# Side-chain changes in a minibinder against a cytochrome c biogenesis protein

The target was a cytochrome c biogenesis protein from Burkholderiales.

Target sequence: MTKHFFRMMHTRHLFQCFIVMAFAWAAFAHAEPTLLEPDQAFQVKVQQRHNDDVTAHFTIADNYYLYRDRMRIAVKDSPGVVIQSVRFPAGIMKQDPNFGRMEIYKNGVVVNIVLKRPAGTQKVTLVTDYQGCEEKTGVCYPPMQKAHTLTLKN

Starting minibinder: SSNEEIIELLKEMFRETIKEDKENIEEAKKEMMEIMGPPFDADLSEEEKEELKELMKYIKEFQKEIALYKAIIAQL

Computed backbone of the complex, before any changes:
Amino acid sequence: MTKHFFRMMHTRHLFQCFIVMAFAWAAFAHAEPTLLEPDQAFQVKVQQRHNDDVTAHFTIADNYYLYRDRMRIAVKDSPGVVIQSVRFPAGIMKQDPNFGRMEIYKNGVVVNIVLKRPAGTQKVTLVTDYQGCEEKTGVCYPPMQKAHTLTLKN
Amino acid sequence: SSNEEIIELLKEMFRETIKEDKENIEEAKKEMMEIMGPPFDADLSEEEKEELKELMKYIKEFQKEIALYKAIIAQL
């Protein structure tokens, strides 16, 4: 798959590279939007609010969106700790060119999590899974997974 | 003049390359969706993840080339 694109770029550009080099000194590249790195396009911070209430704050870059149905929150390596509830706010409905009619989030979203934990629990690790796309190009990013270790306060 | 004819030939060559780059971007997007596609399975192999990273890299490279050639055409 990817070797096909490498060959296409390499073989057609040999002649054109000489011509482009001749003009490069006079040309100024126009700034065109490029795809952000995954961690620039989508950021997530997980914080304890108080007691067993935890929030996951997703920051979504302009012209990007996350799929509601691709967002998951789980507990990892935290014996006795379970997620009692996860509340996702209502998103907006989009006719997505990739997957049809989908609920999405733009700009940002706060997900509310309620934990249930044994007495004396000092740490929990939460894992967030999420996936989104750039709206102008229609390019979708691979699924992302982030781990968040919280030191819990009473 | 013959200079203007040469310049228009160069511009047309660059326009054709831009068209090919746009087509390659759409093909790369399609390949990414075939790897990630329905059902949306969060468990991709490490090989699939690497292939997706390479496809994303090629899309970025095609986008940079489009921007460069558009800038060159604008200067001619």
């Amino acid at each position: 798959m990817t070797k096909h694109f490498f060959r296409m770029m390499h073989t057609r550009h040999l002649f054109q590279c000489f011509i482009v080099m001749a003009f490069a000194w006079a040309a100024f590249a126009h700034a065109e939007p490029t795809l952000l790195e995954p961690d620039q396009a989508f950021q997530v911070k997980v914080q304890q609010r108080h007691n067993d209430d935890v929030t996951a704050h997703f920051t979504i870059a302009d012209n990007y969106y996350l799929y509601r149905d691709r967002m998951r929150i789980a507990v990892k390596d935290s014996p006795g700790v379970v997620i009692q509830s996860v509340r996702f706010p209502a998103g907006i409905m989009k006719q997505d060119p990739n997957f049809g009619r989908m609920e999405i989030y733009k700009n940002g979203v706060v997900v509310n999590i309620v934990l249930k934990r044994p007495a004396g629990t000092q740490k929990v690790t939460l894992v967030t899974d999420y996936q989104g796309c750039e709206e102008k190009t229609g390019v979708c990013y691979p699924p992302m997974q982030k781990a968040h270790t919280l030191t819990l306060k009473n | 003049s013959s200079n203007e004819e040469i310049i228009e030939l160069l511009k047309e060559m660059f326009r054709e390359t831009i068209k090919e780059d746009k087509e390659n971007i759409e093909e790369a997007k399609k390949e990414m969706m075939e790897i990630m596609g329905p059902p949306f399975d969060a468990d991709l192999s490490e090989e699939e993840k690497e292939e997706l990273k390479e496809l994303m890299k090629y899309i970025k490279e095609f986008q940079k080339e489009i921007a460069l050639y558009k800038a060159i055409i604008a200067q001619l």

All structures and binding effects described here were computed, not measured.

## 1. Glu31Met

Changing the binder's Glu31 to methionine left predicted binding essentially unchanged, so the starting design remained the incumbent. In the first helix, the glutamate had rested against target Phe5, whereas methionine found no steady partner. Binder Leu55, Tyr58 and Phe62 also lost contact with that ring, at no evident cost.

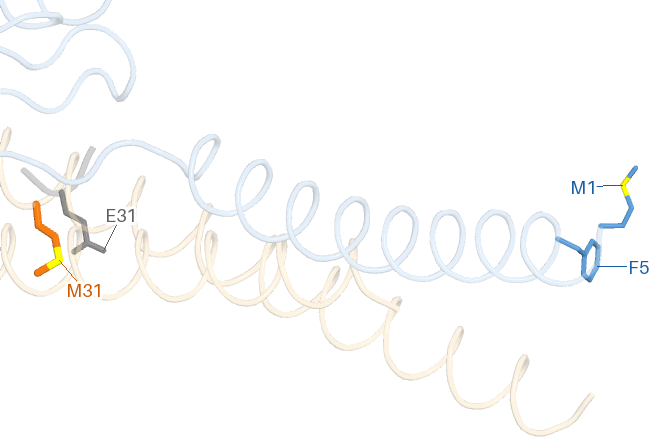
Glu31Met, with the old side chain in gray, the new one in orange, and target Met1 and Phe5 in blue. Each close-up shows one of several predicted models, with close polar atoms joined by dashes; a bond that most other predictions lack is treated as absent in the text.

## 2. Lys60Arg

Lys60Arg, in the second helix, came out ahead in the prediction and became the incumbent. Like lysine, arginine lay against target Leu35 and formed a salt bridge with Glu37. The gains appeared elsewhere: binder Gln63 met target Thr34 and hydrogen-bonded to the Leu35 backbone, and binder Tyr69 reached target Gln16, although binder Asn24 left target Phe5. Arginine's broader charged group may have settled the helix while preserving the charge pair.

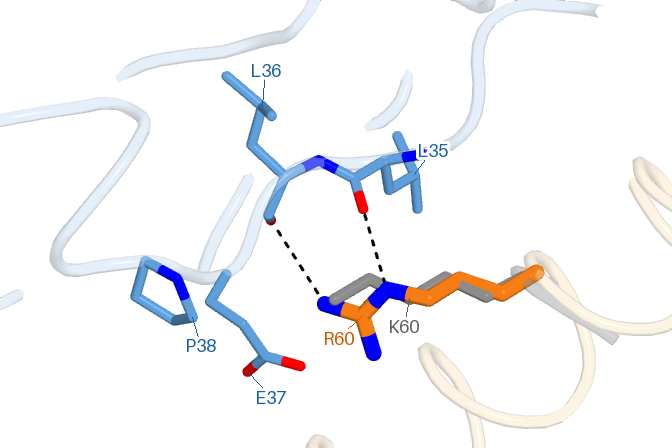
Lys60Arg beside target Leu35, Leu36, Glu37 and Pro38.

## 3. Gly37Tyr and Met56Leu

With Gly37Tyr and Met56Leu together, predicted affinity was higher, and both were carried forward. In the binder's connecting loop, tyrosine reached target Phe99, where glycine had made no lasting contact. In the second helix, leucine kept methionine's contact with target Tyr141 and exchanged Pro142 for Pro38.

Among other shifts, binder Asp43 gained a salt bridge to target Arg72, and binder Arg60 met target Pro33. Either the aromatic pairing or the less flexible leucine could have helped, but neither was tested alone.

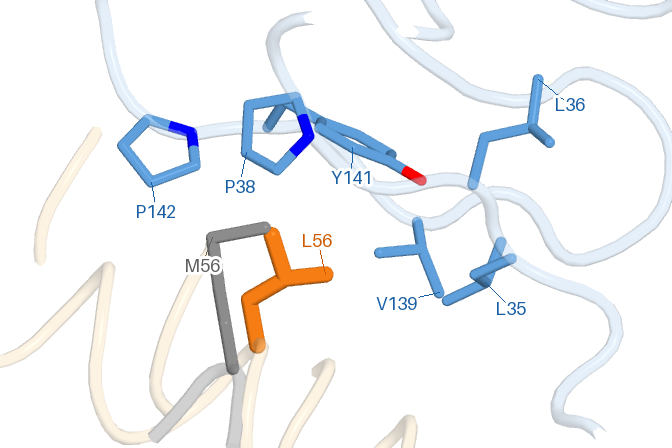
Met56Leu among target Leu35, Leu36, Pro38, Val139, Tyr141 and Pro142.

## 4. Pro38Gly

The binder loop change Pro38Gly was predicted to impair binding severely and was discarded. Neither residue held a steady contact with the target, yet binder Arg60 and Gln63 both lost target Pro33, and Gln63 lost a hydrogen bond to the target's Thr34 backbone. Proline restricts a backbone and glycine frees it, so the loop's stiffness may have helped to position the helices.

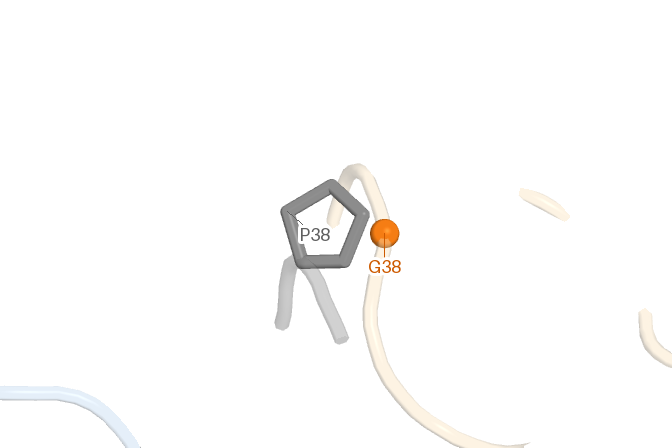
Pro38Gly, with no target residue near enough to be drawn.

## 5. Phe62Tyr

The modelled interface deteriorated with Phe62Tyr, and phenylalanine was retained. From the second helix it had nestled against target Phe5 and Met9, whereas tyrosine only grazed Phe5. Binder Asn24 and Ala28 also lost their contacts on this target helix. The added hydroxyl probably suited the nonpolar patch poorly, since burying it requires both room and a hydrogen-bond partner.

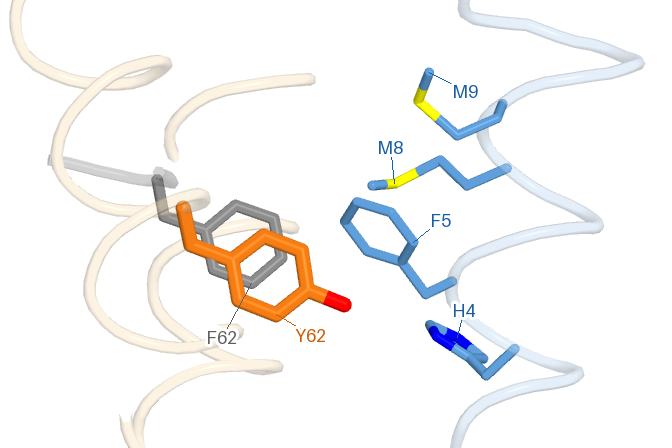
Phe62Tyr with target His4, Phe5, Met8 and Met9.

## 6. Lys64Tyr

Lys64Tyr made no clear difference to predicted binding and was not kept. The lysine, in the second helix, had lain along target Glu32 and Pro33. Tyrosine kept Pro33 and traded Glu32 for Phe28 and Ala31, apparently an exchange of similar worth.

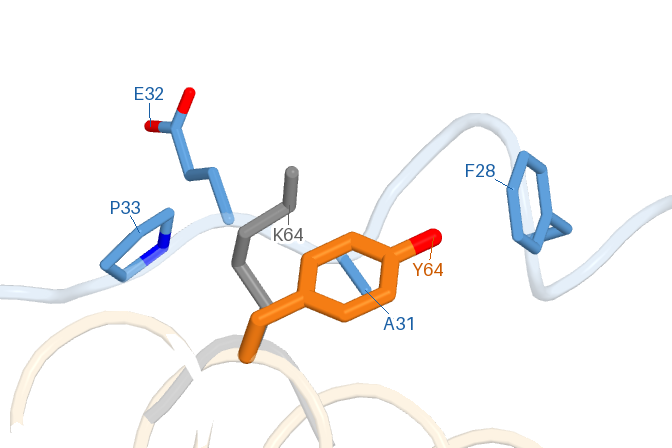
Lys64Tyr near target Phe28, Ala31, Glu32 and Pro33.

## 7. Phe40Met and Leu55Asn

The variant combining Phe40Met and Leu55Asn came out behind in the prediction, and both changes were dropped. In the loop, position 40 gave up target Met102 for only glancing contact with Arg70 and Gln131. In the second helix, position 55 kept target Thr2 but lost Phe5. A polar amide is a poor substitute for leucine beside an aromatic ring, though either change could have caused the decline.

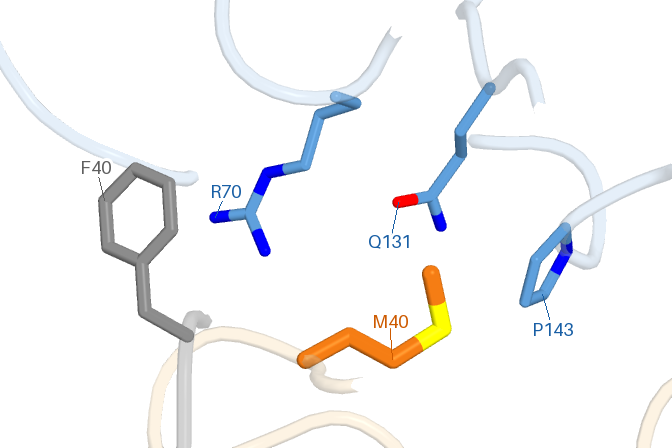
Phe40Met with target Arg70, Gln131 and Pro143, the old binder laid onto the new pose.

## 8. Leu68Phe

Predicted affinity stayed about level with Leu68Phe, and the incumbent stood. Both side chains reached target Ala27 and Phe28 from the second helix, but the ring touched Ala24 in place of Val20. Losses elsewhere included the salt bridge from binder Glu20 to target Arg12. Extra hydrophobic bulk seemed to bring no net benefit.

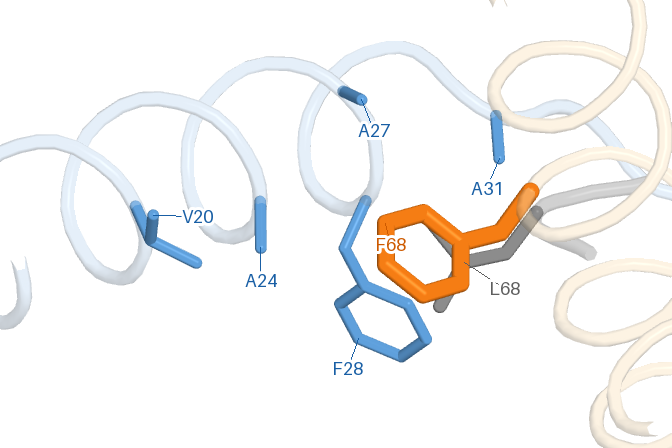
Leu68Phe alongside target Val20, Ala24, Ala27, Phe28 and Ala31.

## 9. Asn24Asp and Lys70Arg

When Asn24Asp was paired with Lys70Arg, predicted binding was greatly reduced, and neither was kept. Asn24, in the first helix, had touched target Met8, while aspartate had no stable partner. Binder position 70, in the second helix, made no steady contact before or after. Binder Met36 also lost target Cys140. A new charge beside a nonpolar surface is a plausible cause, but the pairing left that unproven.

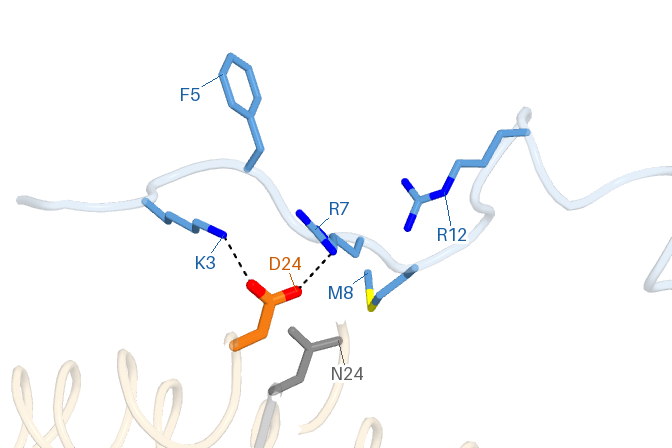
Asn24Asp with target Lys3, Phe5, Arg7, Met8 and Arg12.

## 10. Phe40His and Leu56Lys

Together, Phe40His and Leu56Lys left predicted binding about the same, so the incumbent remained. Histidine lost the loop's contact with target Met102, and lysine lost leucine's contacts with target Pro38 and Tyr141. Neither found a replacement. The binder adopted a different pose, however, so the tie did not show that these hydrophobic residues were dispensable in the original arrangement.

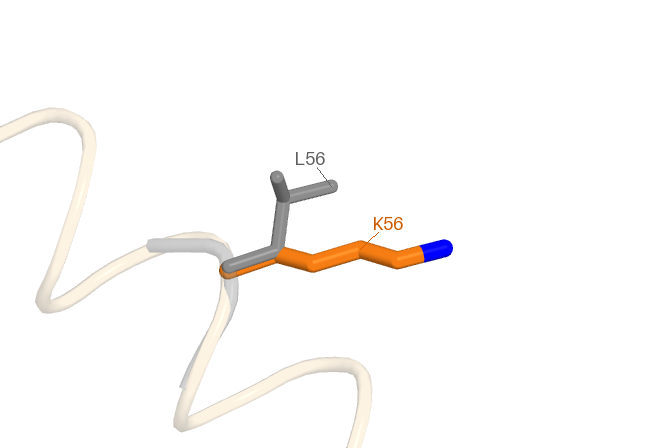
Leu56Lys, with the old binder laid onto the new pose and no target residue close enough to draw.

## 11. Leu55Val

Leu55Val came out far behind in the prediction and was rejected. Valine still touched target Thr2 but no longer reached Phe5, just as with asparagine in variant 7. Binder Arg60 and Gln63 also came away from target Pro33. Leucine's reach probably mattered as well as its hydrophobicity, and valine's branching next to the backbone is also less favorable in a helix.

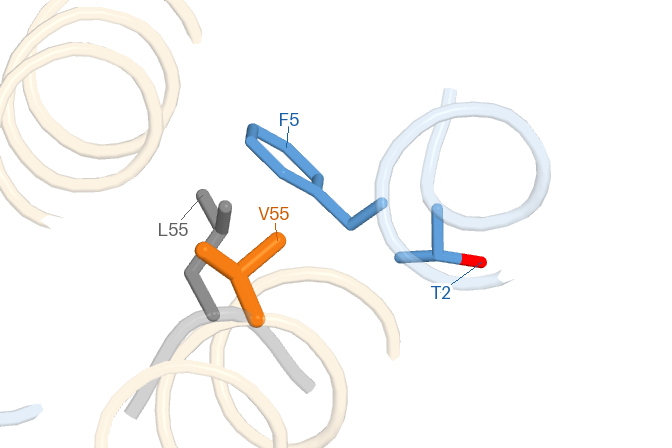
Leu55Val beside target Thr2 and Phe5.

## 12. Phe40Ile

Predicted affinity was lower with Phe40Ile, so phenylalanine stayed. Isoleucine preserved the contact with target Met102 and added Arg70, but binder Leu10 lost target Phe23, and binder Arg60 and Gln63 lost target Pro33. A branched side chain in this loop may have fitted locally at the expense of the helices' placement.

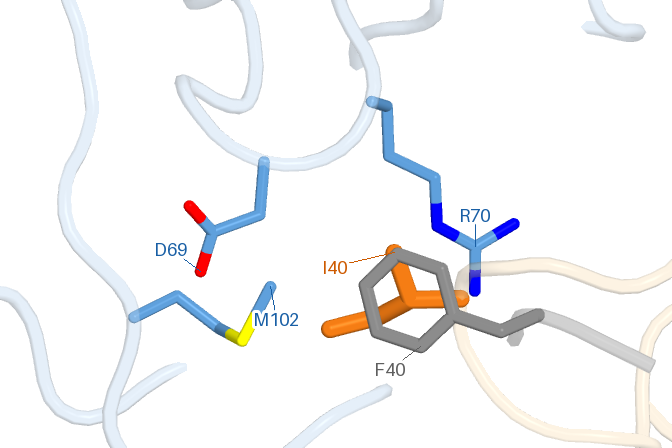
Phe40Ile near target Asp69, Arg70 and Met102.

## 13. Ala71Glu

Ala71Glu, late in the second helix, was predicted to impair binding and was set aside. Alanine had only brushed target Ala27, and glutamate made fuller contact with it. Elsewhere, binder Leu10 shifted from target Phe23 to Ile19, and binder Met36 lost target Cys140. The closer fit probably could not repay the cost of holding a carboxylate against a nonpolar residue.

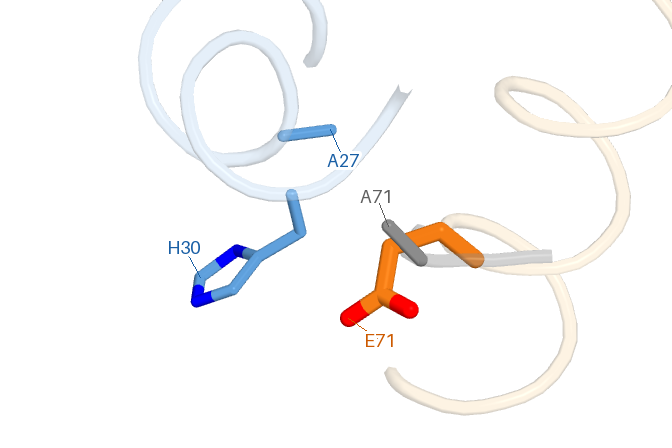
Ala71Glu with target Ala27 and His30.

## 14. Pro39Lys

With Pro39Lys the modelled interface improved, and this variant became the incumbent. The loop proline had had no steady partner, whereas lysine formed a backbone hydrogen bond with target Arg70. Binder Asn24, Lys29 and Met32 gained target Phe5, Gly138 and Pro142, respectively.

Since lysine and arginine are both positive, the benefit more likely came from freeing the backbone than from attraction between them. The salt bridge from binder Asp43 disappeared, as did the contact of binder Arg60 with target Pro33, so that recurring loss was unlikely to explain the earlier setbacks by itself.

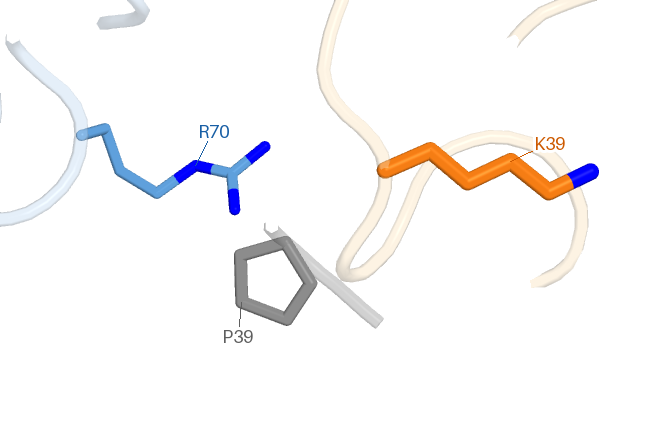
Pro39Lys and target Arg70, with the old binder laid onto the new pose.

## 15. Thr17Ile

Predicted binding was effectively unchanged by Thr17Ile, which was not adopted. In the first helix, threonine's hydrogen bond to target Gln16 gave way to a faint touch on Arg12. Binder Glu65 lost target His13, while binder Ile59 gained target Leu35. The lost hydrogen bonds may have contributed little, as often happens where water competes for them.

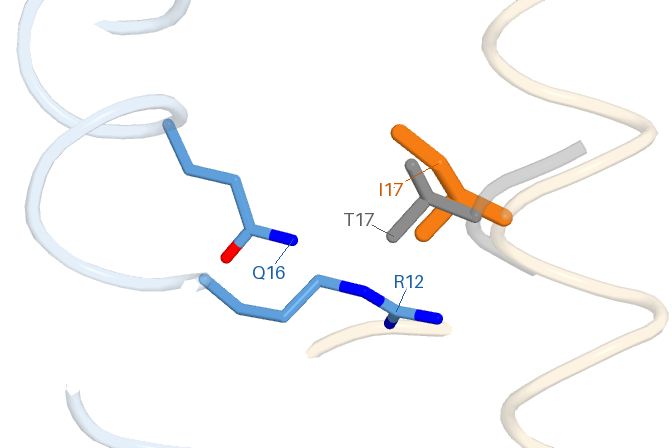
Thr17Ile near target Arg12 and Gln16.

## 16. Ser2Asn

Ser2Asn roughly tied with the incumbent in the prediction and was not carried forward. At the binder's amino terminus, neither serine nor asparagine engaged the target, consistent with a position outside the interface.

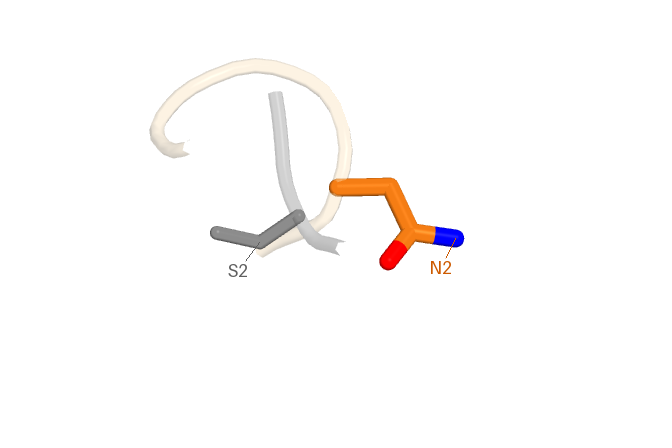
Ser2Asn, with no target residue within drawing range.

## 17. Glu31Ala

Glu31Ala had no appreciable effect on predicted affinity, and glutamate remained. It had touched target Met1 and Phe5 and hydrogen-bonded to His4, whereas alanine kept only Met1. Together with variant 1, this suggested that the side chain added little despite its place in the interface.

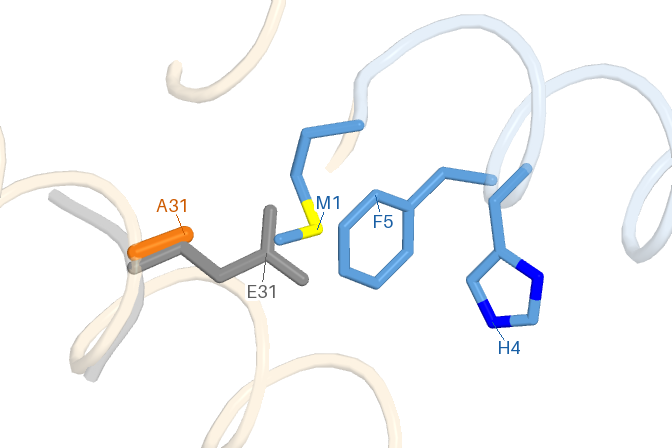
Glu31Ala beside target Met1, His4 and Phe5.

## 18. Met36Trp and Glu54Asn

Combining Met36Trp with Glu54Asn left the modelled interface about as favorable as before, and neither was retained. At the end of the first helix, tryptophan kept methionine's contact with target Pro143 but exchanged Cys140 and Tyr141 for Phe99 and Gln131. Position 54, in the second helix, touched target Thr2 either way. The changes may each have been neutral or may have offset one another.

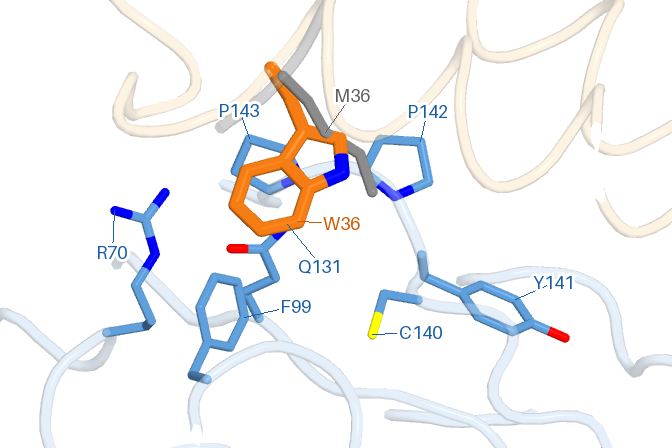
Met36Trp among target Arg70, Phe99, Gln131, Cys140, Tyr141, Pro142 and Pro143.

## The final design

The best design was variant 14, carrying Gly37Tyr, Pro39Lys, Met56Leu and Lys60Arg. It came out far ahead of the starting design in the prediction, with a confidently modelled interface.

Final sequence: SSNEEIIELLKEMFRETIKEDKENIEEAKKEMMEIMYPKFDADLSEEEKEELKELLKYIREFQKEIALYKAIIAQL

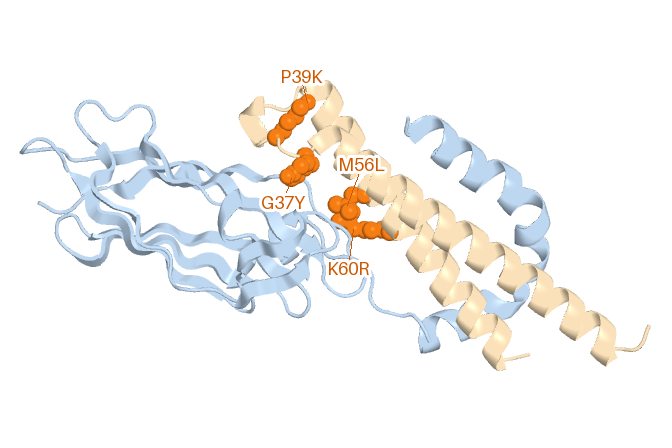
The whole final complex, with the target pale blue, the binder pale orange and the side chains that differ from the start as orange spheres.

## What this target wants from a binder

The predictions favored well-fitted nonpolar side chains against the target's amino-terminal helix: binder Leu55 at target Thr2 and Phe5, and binder Phe62 at target Phe5 and Met9. At binder position 60 they preferred arginine, which in the final model paired with target Glu37 and hydrogen-bonded to the Leu35 and Leu36 backbone. Binder Tyr37 and Leu56, facing target Phe99 and Tyr141, were favored as a pair. Binder Glu20, Asp21 and Glu65 formed salt bridges with target Arg12, though their importance went untested.

In the binder loop near target Arg70, the predictions favored proline at 38, lysine over proline at 39, and phenylalanine over isoleucine at 40. The changes tried at binder positions 2, 17, 31, 64 and 68 made little difference.

The predictions argued against glycine at binder position 38, a shorter side chain at 55, a ring hydroxyl at 62 and glutamate at 71. They also counted against aspartate at 24, less certainly, because it was only tried alongside another change.